# Designing a minibinder against a YlbF family regulator

The target is a YlbF family regulator from a Gemmatimonadota bacterium.

Target sequence: MTRMIEMAKDLGKALAQTDEYQVLKRTVSNAEGDQEMQELRVELEALEAKIQDALKDGSEPETSLKESYEKAVGQLQSNPTYQRLVSAQANFDKVLLKINRTIQEGISEGAESRIILP

Starting binder: SYRRQFLRRRARTIANELPLNGDEGRLLELRDLARRLMRAFARGASKEEILGAIRRFIEENRDNPKVVELAEIVYAYFKMKYEEEEEAAQ

Folding the sequences together gives this model.
């Protein structure tokens, strides 16, 4: 196992300690326990399967199916637990983008050739 | 509008949540392709580059109807995205 792999694991452990990650974990847990979101997830999966079947046959989905789908998506987007999950995901994504930028800076610095210290 | 919501949700599922069973290797390849093409689209890649890449993937996987079905969703998603750009440019 290379030194880089161990450093990557250490980075992952540090990321897990960020406030952003802890909030994301909590919002995921809250979403898993939100009865409305779980019912909507099941409903959306069923509706998407029917839409997919219609489109595979070259058919337009029935108006009632289209309306049910739009309603379910709207209900999901209006759910406060869902909104908090989306926000938490966005905040953690910003942390990952900052880490990615820092990695790129390190690559640039390493590309300038250096004395390797024991 | 239902179609836009559907394609967006399905493409996101393919890129981020595709289940790992049966055809795990080919499904992972599709997931990684979808992620890469979403980034390329954001960077301004051409319609021909993105749709061509998906078409080649479909041809390479013709023997796997499940993979082809999902790849066609990704194709339809990007076709929709470019149509939106063309409409906005008018």
């Amino acid at each position: 196992m290379t030194r880089m792999i161990e450093m990557a694991k250490d980075l992952g452990k540090a990321l897990a300690q960020t406030d952003e990650y802890q909030v994301l974990k909590r919002t995921v847990s809250n979403a898993e326990g939100d009865q409305e979101m779980q019912e909507l997830r099941v409903e959306l999966e069923a509706l998407e399967a029917k839409i997919q079947d219609a489109l595979k046959d070259g058919s337009e989905p029935e108006t009632s199916l289209k309306e049910s789908y739009e309603k379910a998506v709207g209900q999901l987007q209006s759910n406060p637990t869902y909104q908090r999950l989306v926000s938490a995901q966005a905040n953690f994504d910003k942390v990952l983008l900052k880490i990615n930028r820092t990695i790129q800076e390190g690559i640039s610095e390493g590309a300038e050739s250096r004395i390797i210290l024991p | 509008s239902y179609r836009r919501q559907f394609l967006r949700r399905r493409a996101r599922t393919i890129a981020n949540e595709l289940p790992l069973n049966g055809d795990e290797g080919r499904l992972l390849e599709l997931r990684d392709l979808a992620r890469r093409l979403m980034r390329a689209f954001a960077r301004g890649a051409s319609k021909e580059e993105i749709l061509g890449a998906i078409r080649r993937f479909i041809e390479e996987n013709r023997d796997n109807p499940k993979v082809v079905e999902l790849a066609e969703i990704v194709y339809a998603y990007f076709k929709m995205k470019y149509e939106e750009e063309e409409e906005a440019a008018q």

Every structure and binding outcome here is a prediction, with no experimental measurement behind it.

## Helices 1 and 2 of the binder

What does R to S at position 9, in helix 1, do to the starting design? The mutation is predicted to diminish binding, so the start remains the reference, the best design so far. Binder R9 lies against target L44 and forms a salt bridge with target E48. Serine offers neither the reach nor the charge, a likely cause, although this variant cannot be placed reliably on the target.

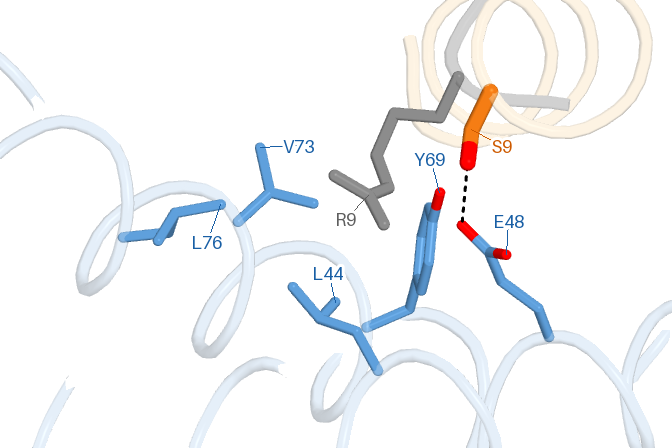
R to S at position 9, with the old side chain gray, the new one orange and target residues, including L44 and E48, blue. The close-ups each come from a single predicted structure, whose polar contacts are dashed; the discussion ignores those that don't recur across predictions.

How does Q to N at position 5 fare alongside R to M at position 39, in helix 2? The pair is superior by the score and becomes the reference. Binder N5 keeps the contact with target V73, and its shorter amide adds a hydrogen bond to target E70. Binder M39 meets target N100, where arginine had no stable partner, and binder F6 gains a backbone hydrogen bond to target Y69. Either mutation could be responsible.

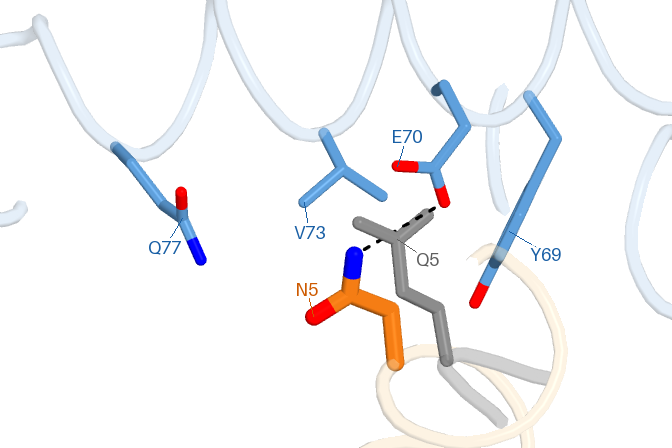
Q to N at position 5, near target E70 and V73.

What follows from R to L at position 9 and A to D at position 42, in helix 2? Predicted binding diminishes, and neither is kept. Binder L9 touches target L76 in place of L44 and E48, giving up the salt bridge. Charged D42 loses alanine's contact with hydrophobic target L97. Binder N16 picks up target Q89, but binder F6 slips off target Q52 and L55.

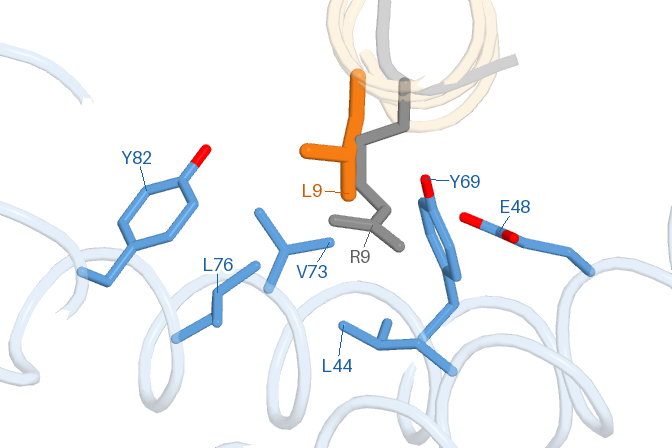
R to L at position 9, with target L44, E48 and L76.

## Around target E48, Q52 and K56

Suppose S to T at position 1, the binder's tip, accompanies E to F at position 69, in helix 4: what then? The result is inferior by the score and is set aside. Either residue at position 1 only grazes target E70. Binder F69 rests on target Q52 and K56 but cannot make glutamate's hydrogen bond and salt bridge with them. Binder R10 also loses its packing against target E48, as does binder I73 against target Q52. This step cannot separate the two mutations' effects.

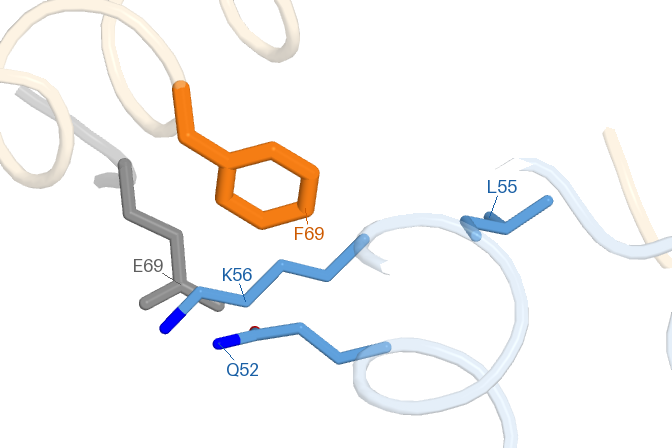
E to F at position 69, beside target Q52, L55 and K56.

What happens in helix 1 with R to W at position 9 and R to S at position 10? Together they are predicted to diminish binding greatly, and the reference stands. Both arginines contact target E48, and binder R10 also hydrogen-bonds to target Q52. No dependable arrangement emerges for the variant, perhaps because the acidic E48 loses its positive neighbours.

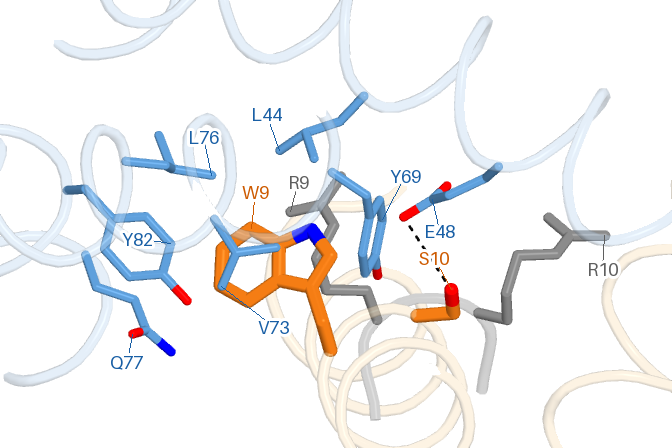
R to W at position 9 and R to S at position 10, with target L44, E48 and Y69.

Where do Y to W at position 2 and R to M at position 10, both in helix 1, take the design? They are predicted to boost binding, and both are carried forward. Binder W2 gives up tyrosine's contact and hydrogen bond with target E60, but its broad ring still covers target I51, P61, K66 and E70. Binder M10 lies along target E48 and Q52, replacing the hydrogen bond to Q52 with packing.

Elsewhere, binder F6 loses its backbone hydrogen bond and binder E69 loses its hold on target Q52. Better nonpolar packing may outweigh these losses, though neither mutation can claim the credit alone.

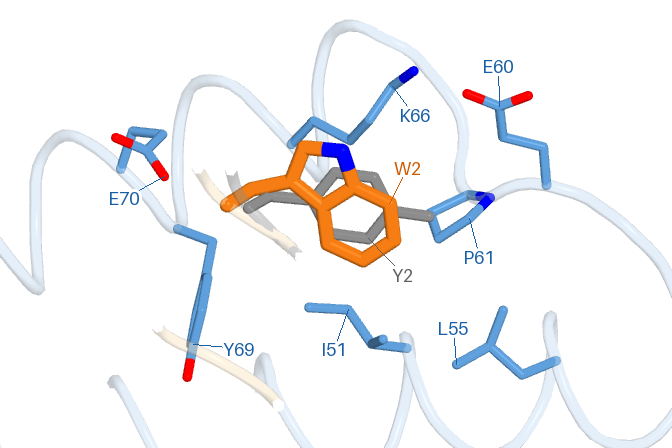
Y to W at position 2, among target I51, E60, P61, K66 and E70.

Does L to T at position 70, in helix 4, matter? It is far inferior by the score and is dropped. Binder L70 merely brushes target Q52 and T70 has no lasting contact, too little change to explain the result. Binder M10 and M39 lose target Q52 and N100, respectively. Threonine is more polar and less suited to helices, so it may disturb the binder's own fold.

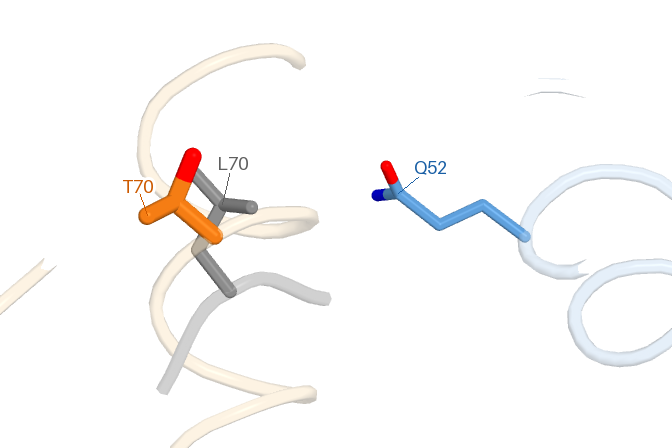
L to T at position 70, near target Q52.

What about E to F at position 69 by itself? On this reference it is predicted to boost binding, and it is adopted. Binder E69 by now only skims target Q52 and K56, whereas F69 settles against both and hydrophobic L55, although binder M10 loses target E48. With no firm salt bridge left to sacrifice, the ring may cost less than before. The earlier attempt also changed position 1, so that explanation is uncertain.

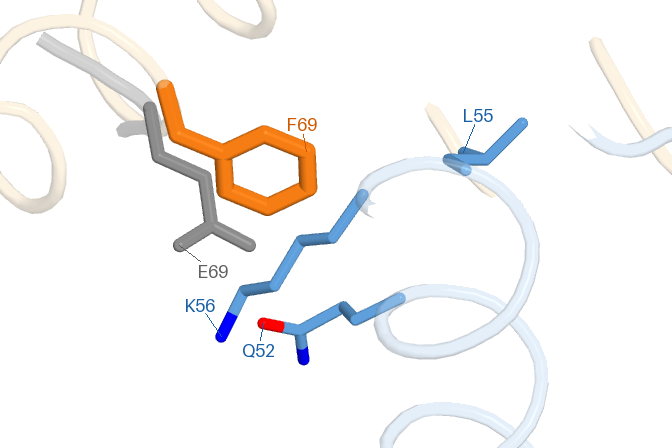
E to F at position 69, with target Q52, L55 and K56.

How does helix 1 respond to T to K at position 13? The score is essentially unchanged, so T13 stays. Threonine has no regular partner, while lysine forms a salt bridge with target E48, and binder R43 gains packing against target N100. The bridge may add little because binder R9 already pairs with that glutamate.

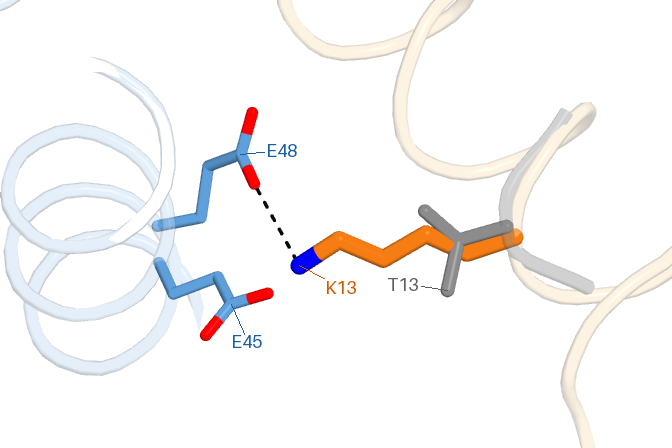
T to K at position 13, near target E45 and E48.

What comes of N to F at position 5 with F to Y at position 6? Predicted binding diminishes sharply, and the pair is discarded. The binder sits differently, with F5 on target Y69 instead of E70 and V73. Binder Y6 retains target I51, L55 and Y69 but loses E48 and Q52. The bulk at position 5, the added hydroxyl at position 6, or both may force the shift.

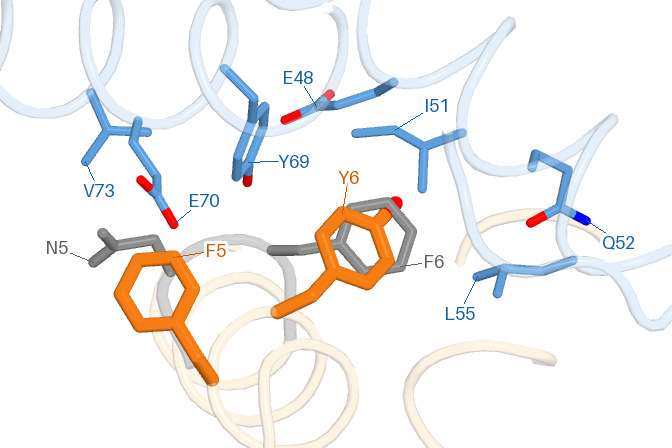
N to F at position 5 and F to Y at position 6, with target I51, L55, Y69 and E70.

## Helix 2 and the patch around target N100

What is the effect of E to D at position 24, in a loop, plus R to M at position 43, in helix 2? This design is superior by the score and takes over as the reference. Position 24 has no consistent target contact before or after. Binder M43 exchanges arginine's hydrogen bond to target N100 for packing along target N100, R101 and Q104, while binder A42 loses target L97. Removing a positive charge near target R101 may help too. The contacts point to M43, but this step does not isolate it.

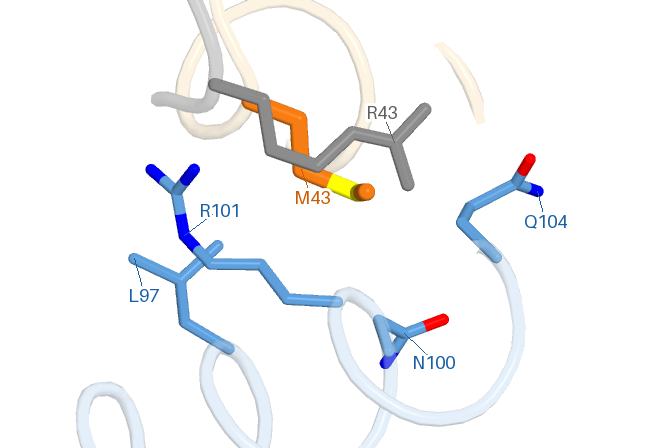
R to M at position 43, beside target N100, R101 and Q104.

## Around target L55 and the flanking sites

How do F to R at position 6 and F to H at position 69 compare with the reference? They are far inferior by the score and go no further. Binder F6 nestles among target E48, I51, Q52, L55 and Y69, and binder F69 also covers target L55. The variant has no trustworthy placement, plausibly because polar replacements suit this largely hydrophobic patch poorly.

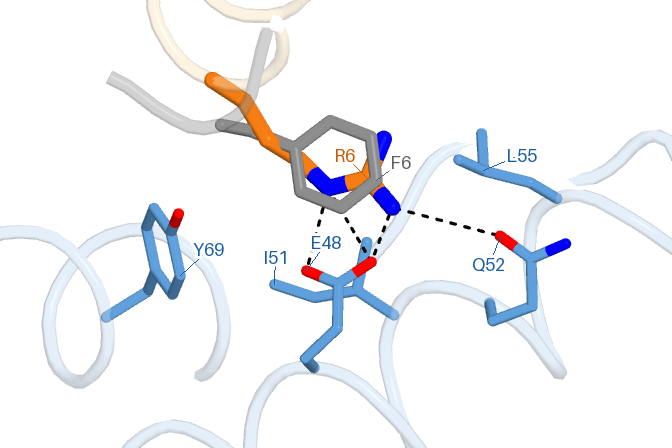
F to R at position 6, among target I51, L55 and Y69.

What if M to W at position 39 joins F to E at position 69? The combination is expected to diminish binding severely, leaving the reference in place. Bulky W39 keeps target L96 and L97 but misses N100, which flexible methionine also reaches. Binder E69 restores the salt bridge to target K56 while losing Q52 and L55, and binder M10 regains target E48. Lost packing at either mutated site could explain the decline.

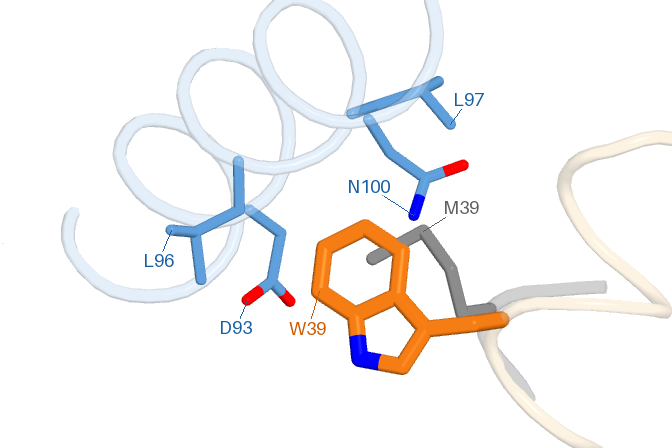
M to W at position 39, with target L96, L97 and N100.

How does F to Y at position 6 do when paired with N to V at position 5? By the score it is greatly inferior, and neither mutation is retained. Binder V5 touches target Y69 and V73 but cannot make asparagine's hydrogen bond to target E70. Binder Y6 again loses target E48 and Q52. Binder R9 stops packing against target E48, and binder M10 moves from target Q52 to E48. Tyrosine's presence in both poor designs casts suspicion on its hydroxyl, but both also lack N5.

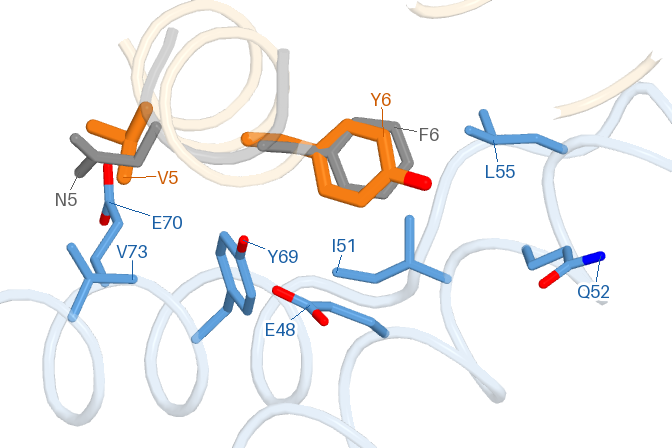
N to V at position 5 and F to Y at position 6, with target E48, Q52, Y69 and V73.

What does F to V at position 6 do alone? It is predicted to diminish binding drastically, so F6 stays. No reliable complex is obtained. Valine is hydrophobic but probably too small to span target I51, L55 and Y69 as the ring does.

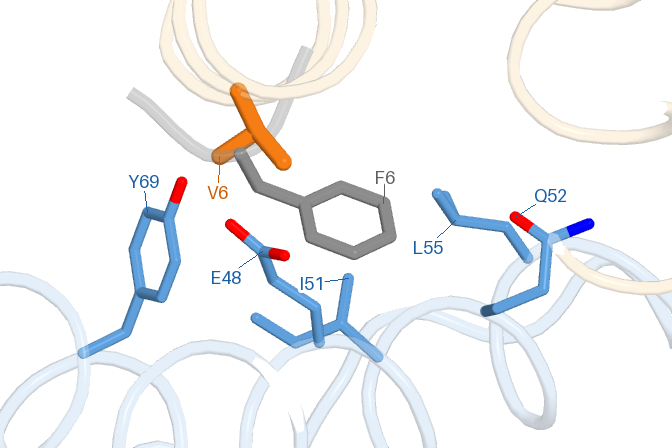
F to V at position 6, near target I51, L55 and Y69.

And F to N at position 69? The mutation is inferior by the score and is not kept. Binder N69 holds target K56 but leaves Q52 and L55, suggesting that a small amide cannot replace the ring's nonpolar surface. Binder M10 and I73 gain target E48 and Q52, respectively, while binder R9 loses its packing against target E48.

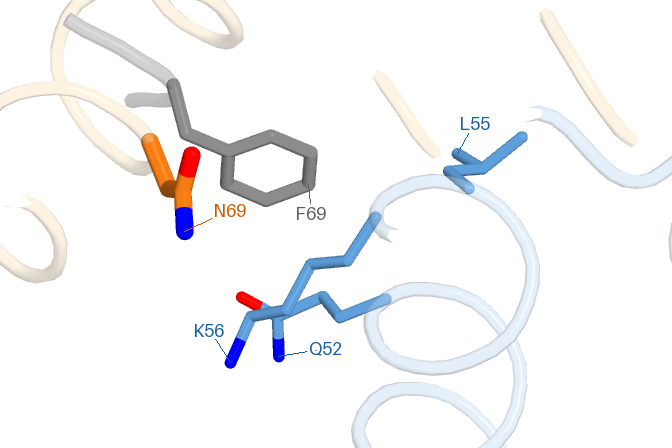
F to N at position 69, beside target Q52, L55 and K56.

What results from R to N at position 9 with L to F at position 70? Modelled binding diminishes, and the reference holds. Binder N9 hydrogen-bonds to target Y69 but forfeits target L44 and the E48 salt bridge. Binder F70, like leucine, hardly reaches target Q52. Losing arginine's length and charge fits the other results at position 9, though F70 may contribute.

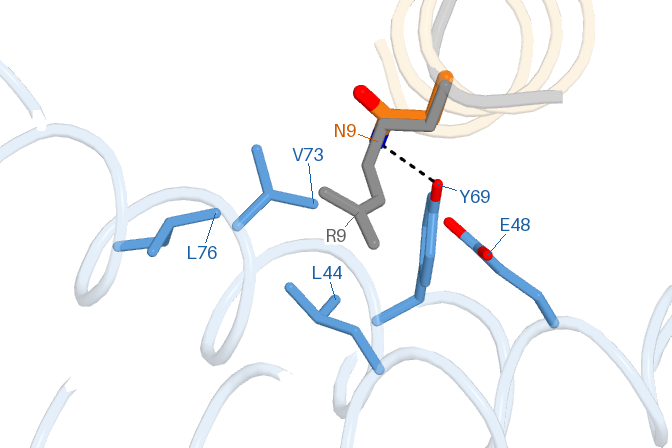
R to N at position 9, with target L44, E48 and Y69.

How does the design take F to H at position 6? It comes out far inferior by the score, and phenylalanine remains. The variant's position on the target is unresolved. Histidine is aromatic but smaller and more polar, which likely makes it a poor partner for target I51 and L55.

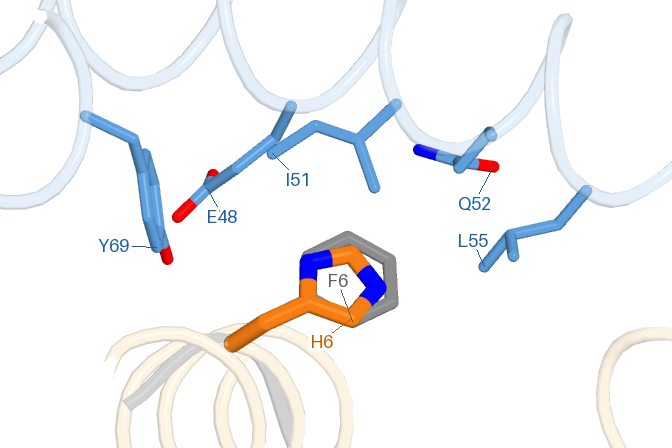
F to H at position 6, laid onto the earlier design's pose, with target I51, L55 and Y69.

## The whole interface

The best design is the reference established by E to D at position 24 and R to M at position 43. It also carries W2, N5, M10, M39 and F69 from earlier steps. It is far superior to the start by the score, and its interface is predicted with confidence.

Final binder: SWRRNFLRRMARTIANELPLNGDDGRLLELRDLARRLMMAFAMGASKEEILGAIRRFIEENRDNPKVVFLAEIVYAYFKMKYEEEEEAAQ

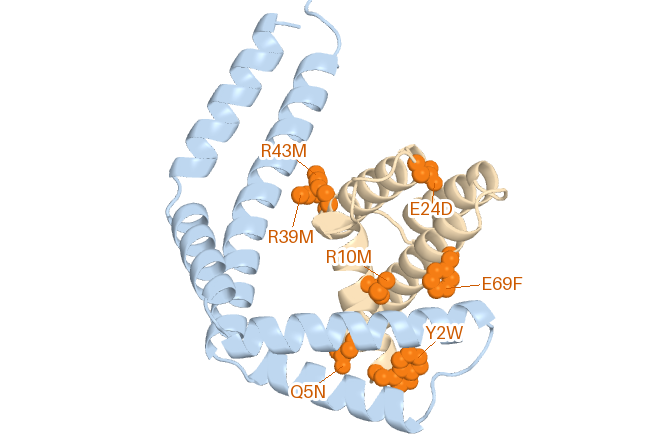
The final complex, with the target pale blue, the binder pale orange and side chains that differ from the start as orange spheres.

The predictions favor phenylalanine at binder position 6, against target I51, L55 and Y69, and a long, positive arginine at position 9, reaching target L44 and E48. In the later designs they also favor phenylalanine at binder position 69, over target Q52, L55 and K56. Single mutations support each choice.

Paired mutations more tentatively favor a broad ring at position 2 near target P61, a short amide at position 5 for target E70, and flexible, uncharged methionines at position 10, by target Q52, and at positions 39 and 43, around target N100.

The predictions argue against smaller or more polar residues at positions 6 and 69, removing R9, and replacing L70 with threonine. They also suggest that an extra salt bridge is no guarantee of improvement on this surface.